# Reading the interface between a minibinder and a DsrE family protein

Target, a DsrE family protein from Halobacteriales: MWRRSFVSAAGAFGTLLFGSESVRGTADRFDERTDACSRPSPPSKTVIHLSSGESAAQEHALLNAKNLLDDETVPVKDLVLLANGKGILVYTPPTADNEFADRIASLQERGVTFRACENAMEMLDVTEDDLLPGVESVPSGVGELARLQELNYGYIKAP

Starting design, a 90-residue minibinder: GGPPWAELNIVLDDFDRAAFYDLQHRLREFAERLERRYGVDITVYAKEKKKTITVYMEFDESLSDEEVDRLARRLLARLNAKIDRVLAEQ

Predicted complex (target, then binder):
């Protein structure tokens, strides 16, 4: 069972609100409620940068991603976790033996994109087959960070 | 200030985490098609504690109020139909 409301801030036909305890179709209750609703905060774009191979740092980065998604005050348009250096080890091994595998899969379900720096993979002798499913590789971690910041992603170093 | 906007909030009373995020995912895919067809900027995001998925839409500032209203009503109809289909398949 689901309920819905619709709000619009556009001129003379402003707010469309309809609510149902159990919705099977459109309610007749189209009324103007423009002044009752303020514009929500613009949805955010964020990149979380993980460069540490220490288990505590890896856990903290994943918790930051989860907390951002859970934060009622921050609409999230896009969330990327980008690992470089030893941070890419958070994605290894590619199996259930990885203590973070379930957390990463859960965050992927919620729309988080996980990326690994290929330069770091080469230095640590990590191949694409060594990464958890769905993790993307990029040519360089810092290059990806620069690209995302040019696209107005907010930057969070973790930790 | 800012461009004309609309927001559809969908609250799932009987929370099922898999169904909740499946709906968000499929709405995000559908929204990409709506963006291409109608020239609207659409963001689909979820807040688990509120059991709420939000479809936030921003419209071209050059559109008249009447044009925005017609488009918002059309988008609402398409979104509701999609939500009904997704939930029926679950």
């Amino acid at each position: 069972m689901w309920r819905r409301s619709f709000v619009s801030a556009a001129g003379a036909f402003g707010t469309l609100l309809f609510g149902s305890e159990s919705v099977r179709g459109t309610a007749d209750r189209f009324d103007e409620r423009t002044d009752a609703c303020s514009r929500p905060s613009p949805p955010s774009k964020t990149v979380i940068h993980l460069s540490s191979g220490e288990s505590a740092a890896q856990e903290h980065a994943l918790l930051n991603a989860k907390n951002l998604l859970d934060d009622e005050t921050v609409p999230v348009k896009d969330l990327v976790l980008l690992a470089n250096g030893k941070g890419i080890l958070v994605y290894t091994p590619p199996t259930a033996d990885n203590e973070f595998a379930d957390r990463i899969a859960s965050l992927q379900e919620r729309g988080v994109t996980f990326r690994a720096c290929e330069n770091a993979m080469e230095m640590l002798d990590v191949t694409e087959d060594d990464l958890l499913p769905g993790v993307e590789s990029v040519p360089s971690g810092v290059g990806e960070l620069a690209r995302l910041q040019e696209l107005n992603y907010g930057y969070i170093k973790a930790p | 200030g800012g461009p004309p906007w609309a927001e559809l909030n969908i609250v799932l009373d009987d929370f099922d985490r898999a169904a909740f995020y499946d709906l968000q995912h499929r709405l995000r895919e559908f929204a990409e098609r709506l963006e291409r067809r109608y020239g609207v900027d659409i963001t689909v995001y979820a807040k688990e504690k509120k059991k709420t998925i939000t479809v936030y839409m921003e419209f071209d500032e050059s559109l008249s109020d009447e044009e925005v209203d017609r488009l918002a009503r059309r988008l609402l109809a398409r979104l509701n139909a999609k939500i009904d289909r997704v939930l029926a398949e679950q």

The site includes the target's N-terminal strand, loops around Arg39–Pro43 and Asp71–Lys77, and a helix ending near Arg110. Nothing here is measured in a binding experiment: both the structures and the effects of substitutions are computed. Each mutant is compared with the parent, the best design up to that point.

## Helix 1 and strand 2

Binder Tyr21, in helix 1, lies against target Arg110 and hydrogen-bonds to it. What does p.Tyr21Lys do?

Prediction: Computed binding goes down sharply, and the parent stays. The model cannot place this mutant reliably, so its contacts are unknown. Plausibly, losing the ring and bringing a positive charge near an arginine both hurt.

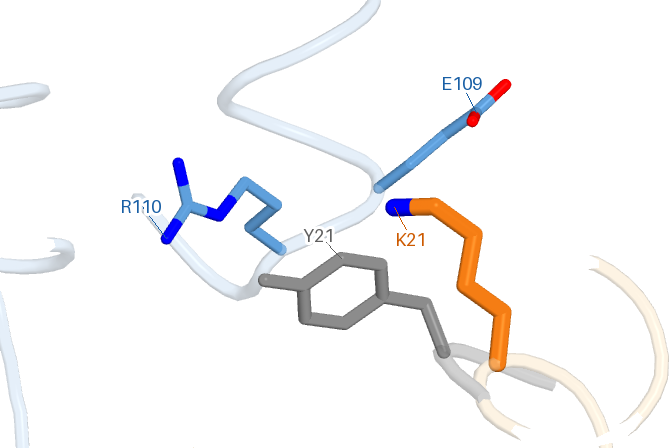
The p.Tyr21Lys site with Glu109 and Arg110, showing the old side chain in gray, the new one in orange and target residues in blue. Throughout, dashed lines are the polar contacts of just the one model drawn; only those that persist from model to model count as bonds in the text.

In strand 2, binder Tyr45 rests on target Pro75. How does p.Tyr45Ile compare?

Prediction: It is inferior by the score and is dropped. Ile45 touches target Pro75 and Pro43, so reaching another residue is no guarantee of improvement. A flat aromatic ring may fit the proline better than a branched chain.

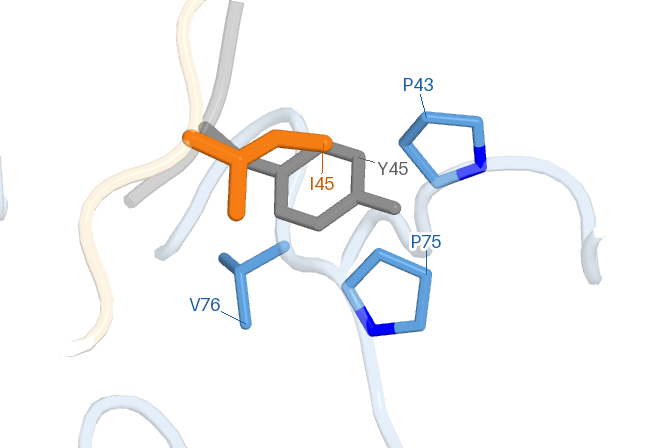
Substitution p.Tyr45Ile beside target Pro43, Pro75 and Val76.

## Helix 2 and strand 1

Binder Leu76, in helix 2, contacts target Phe6. What follows from p.Leu76Trp?

Prediction: Computed binding is about the same, so leucine stays. Tryptophan keeps Phe6 and reaches target Phe18, suggesting spare room that brings little reward when filled.

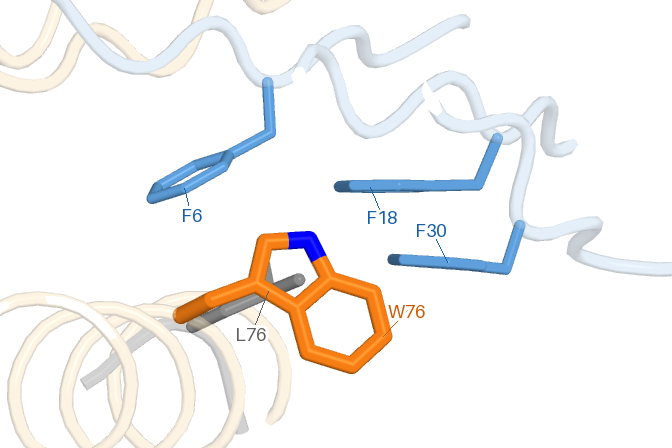
Substitution p.Leu76Trp with target Phe6, Phe18 and Phe30.

Binder Asn9, in strand 1, pairs with target Ser5 backbone to backbone. What is the effect of p.Asn9Asp?

Prediction: The predicted effect is neutral, and the parent stands. Asp9 makes the same pairing, which probably survives because it uses no side-chain atoms.

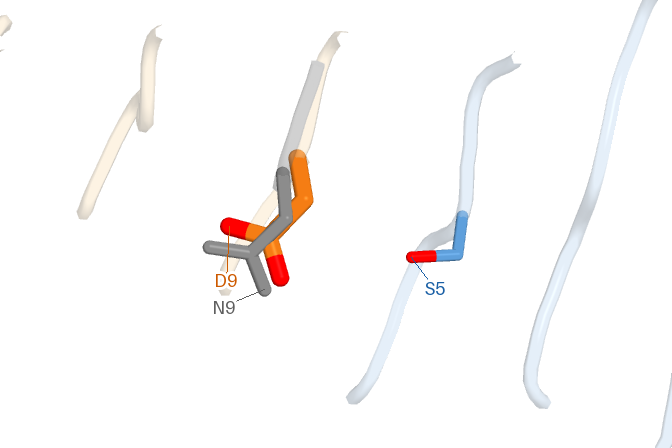
Substitution p.Asn9Asp opposite target Ser5.

Binder Asp69, in helix 2, has no lasting contact with the target. How does p.Asp69Asn fare?

Prediction: It ties with the parent by the score and is not adopted. Asn69 finds no regular partner either, so this charge seems to matter little.

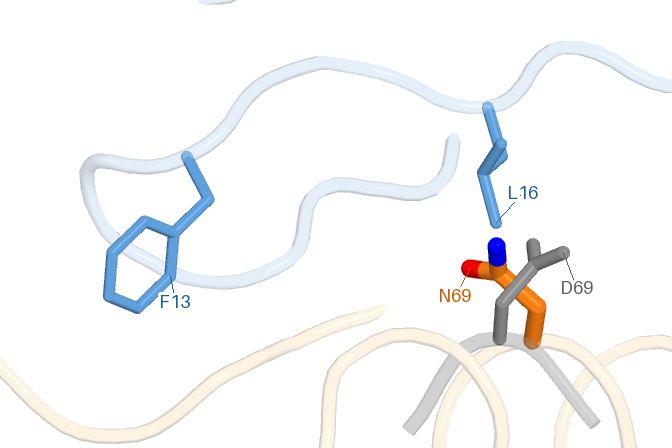
Substitution p.Asp69Asn with target Phe13 and Leu16.

Farther along helix 2, binder Ile83 also lacks a consistent target contact. What happens with p.Ile83Val?

Prediction: Computed binding hardly moves, and isoleucine remains. Val83 touches target Trp2 and Arg4, while binder Lys47 stops resting against target Glu72. These shifts may offset each other, or each may be minor.

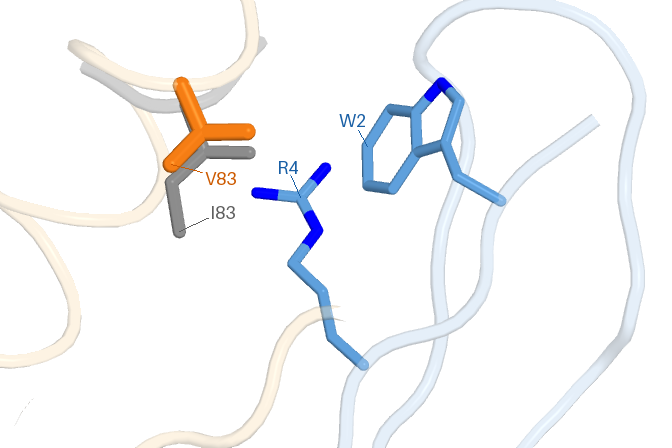
Substitution p.Ile83Val near target Trp2 and Arg4.

## Side chains facing target Arg110 and Phe6

Binder Tyr21 meets target Arg110 through both close contact and a hydrogen bond. What does p.Tyr21Phe change?

Prediction: The mutant is predicted to leave the complex about as stable, and tyrosine is retained. Phe21 still lies against Arg110 but loses the hydrogen bond. Together with the lysine result, this suggests that the ring matters more than the hydroxyl, perhaps through a cation–π interaction.

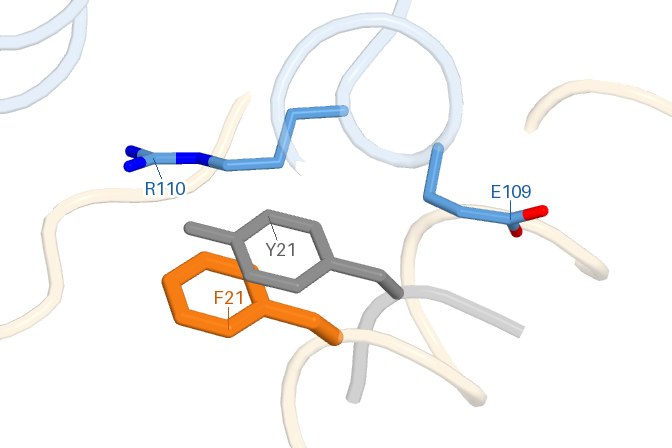
Substitution p.Tyr21Phe beside target Glu109 and Arg110.

Binder Leu76 offers a nonpolar surface to target Phe6. How does the smaller side chain of p.Leu76Val perform?

Prediction: The score barely separates it from the parent, which stays. Valine still reaches Phe6, so a short hydrophobic group appears sufficient.

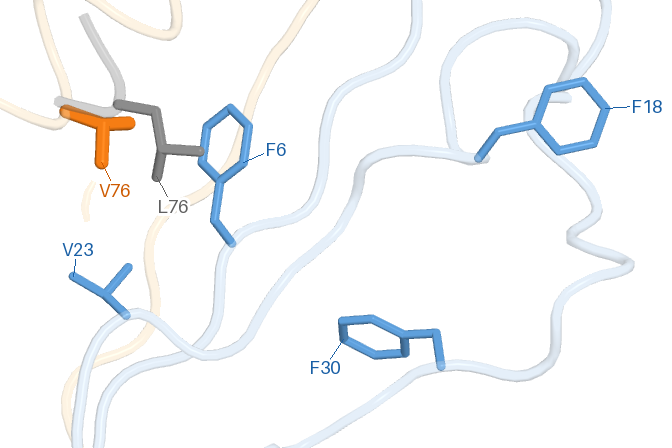
Substitution p.Leu76Val with target Phe6, Phe18, Val23 and Phe30.

Binder Met57, in strand 3, also touches target Phe6. What comes of p.Met57Asn?

Prediction: The predicted effect is negligible, and methionine is kept. Asn57 no longer holds any contact with the target. Binder Ala6, Leu8 and Leu76 already cover Phe6 in the parent, which may make the methionine dispensable.

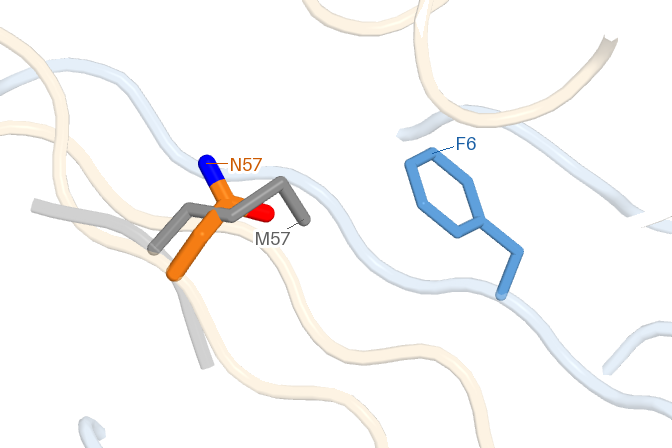
Substitution p.Met57Asn next to target Phe6.

What if binder Leu76, against target Phe6, becomes aromatic through p.Leu76Phe?

Prediction: Computed binding stays level, so the parent is unchanged. Like tryptophan, phenylalanine touches both Phe6 and Phe18 of the target, and again the extra surface brings no evident benefit.

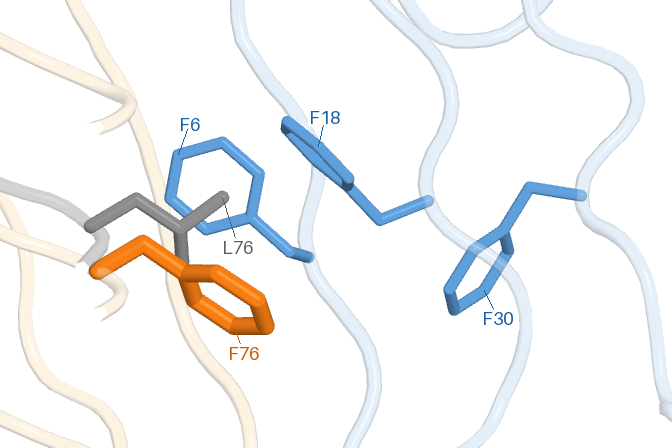
Substitution p.Leu76Phe with target Phe6, Phe18 and Phe30.

## The helices and the sheet

Binder His25, one turn along helix 1 from Tyr21, makes no persistent target contact. What does p.His25Asn do?

Prediction: It is predicted to stabilize the complex and becomes the parent. Asn25 hydrogen-bonds to the backbone of target Glu109, and binder Gln24 gains a hydrogen bond to the backbone of target Arg110. Carbonyls at the end of a helix often lack partners, so these amides probably help by capping the target helix.

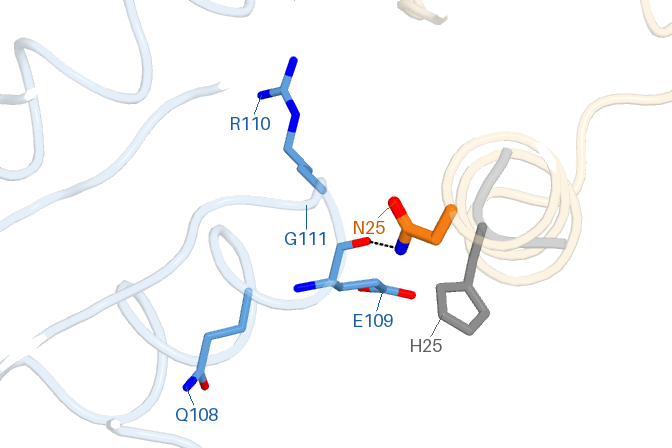
Substitution p.His25Asn with target Gln108, Glu109, Arg110 and Gly111.

In strand 1, binder Glu7 pairs with target Val7 through the backbone. How does p.Glu7Met fare on the Asn25 parent?

Prediction: Computed binding goes up, and Met7 is carried forward. The pairing persists, and methionine settles against target Pro40, which binder Trp5 stops touching. Elsewhere, binder Tyr56 comes to lie against target Arg39, and binder Tyr45 leaves target Val76. A flexible nonpolar chain likely suits the proline ring better than a carboxylate does.

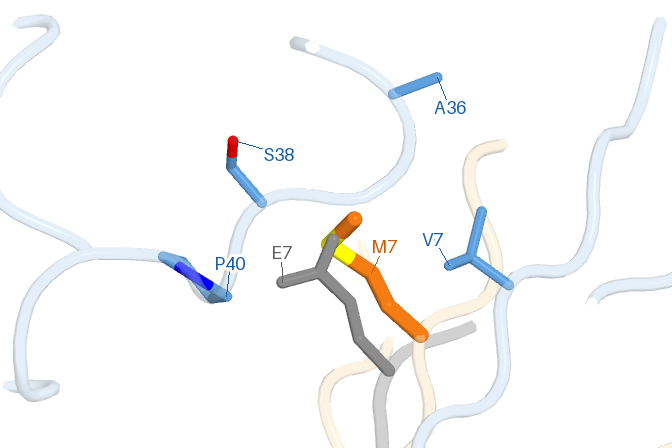
Substitution p.Glu7Met with target Val7, Ala36, Ser38 and Pro40.

The parent now has Met7 and Asn25, and its Leu76 still contacts target Phe6. What is the result of p.Leu76Ile?

Prediction: The mutant is neither superior nor inferior by the score, so leucine stays. Ile76 keeps the Phe6 contact, and new hydrogen bonds elsewhere, from binder Trp5 to target Ser8 and binder Asp14 to target Met1, yield no clear gain. The position seems to accept hydrophobic side chains of varied size and shape.

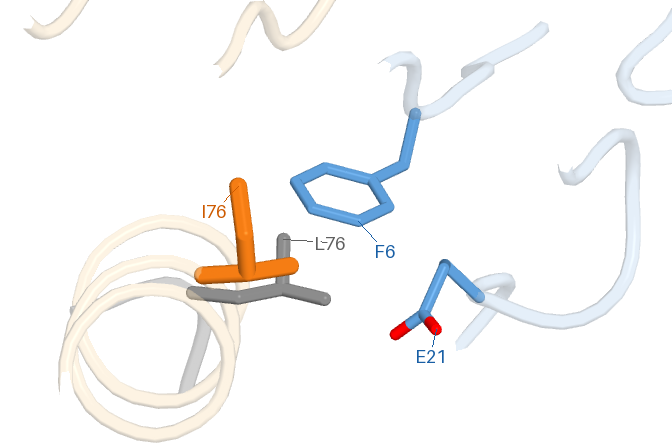
Substitution p.Leu76Ile with target Phe6 and Glu21.

Binder Glu58, in strand 3, forms a salt bridge with target Arg39. What happens when p.Glu58Arg reverses its charge?

Prediction: The predicted effect is positive, and this mutant takes over as parent. The salt bridge is gone, and Arg58 lies against target Pro43. Binder Trp5 regains target Pro40, while binder Tyr56 no longer rests against Arg39. An exposed salt bridge may be worth less than covering the prolines, though the contacts explain this result only partly.

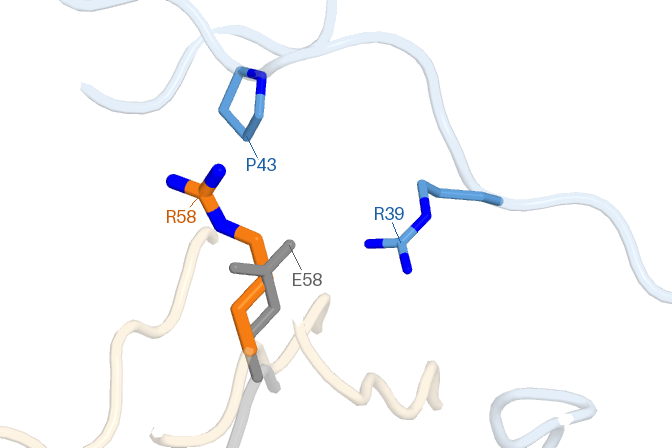
Substitution p.Glu58Arg beside target Arg39 and Pro43.

Binder Gln24, in helix 1, hydrogen-bonds to the backbone of target Arg110. What does p.Gln24Phe do?

Prediction: It is predicted to destabilize the complex, so glutamine remains. Phe24 touches Arg110 but cannot supply the hydrogen bond. Binder Arg28 also moves from the backbone of target Val76 to that of Gly111 and forms a salt bridge with target Asp78. These new contacts apparently fail to make up for the lost ones.

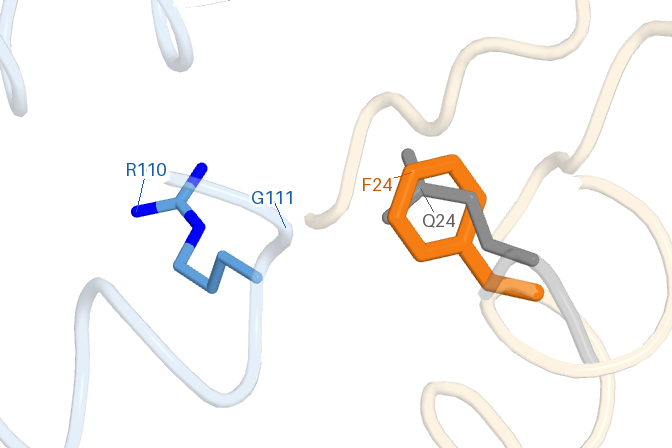
Substitution p.Gln24Phe with target Arg110 and Gly111.

## What the target wants from a binder

The best design is p.Glu7Met/p.His25Asn/p.Glu58Arg. It is far superior to the starting design by the score, and its interface is modelled with confidence.

Final sequence: GGPPWAMLNIVLDDFDRAAFYDLQNRLREFAERLERRYGVDITVYAKEKKKTITVYMRFDESLSDEEVDRLARRLLARLNAKIDRVLAEQ

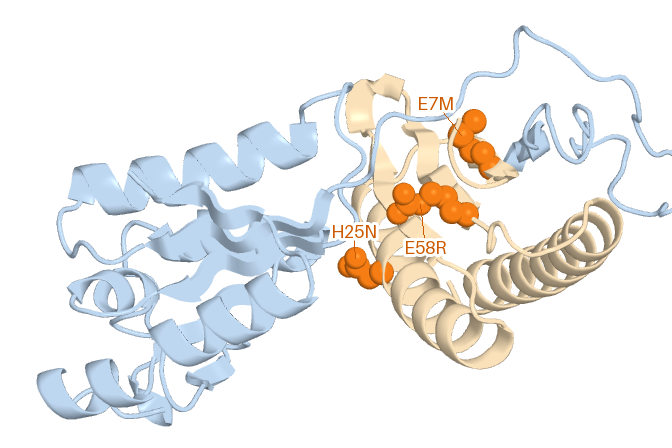
The whole final complex, with the target in pale blue, the binder in pale orange and the side chains that differ from the start as orange spheres.

The modelled interface is built on backbone pairing between binder residues 5–13 and target Met1–Ala9. Binder Lys47 also hydrogen-bonds to the backbone of target Leu69, Asp71 and Val74, though no mutant tests it.

At the end of the target helix, the predictions favor an aromatic ring at binder position 21, against Arg110, and amides at 24 and 25 that can bond to the backbone. Along the target's prolines, they favor methionine at binder position 7 for Pro40, arginine at 58 for Pro43, and tyrosine at 45 for Pro75.

Binder position 76, facing target Phe6, tolerates every hydrophobic residue tried, and the substitutions at 9, 57, 69 and 83 make little predicted difference. The predictions argue against lysine at 21, isoleucine at 45 and phenylalanine at 24, and against assuming that an added contact always helps or that every salt bridge must be kept.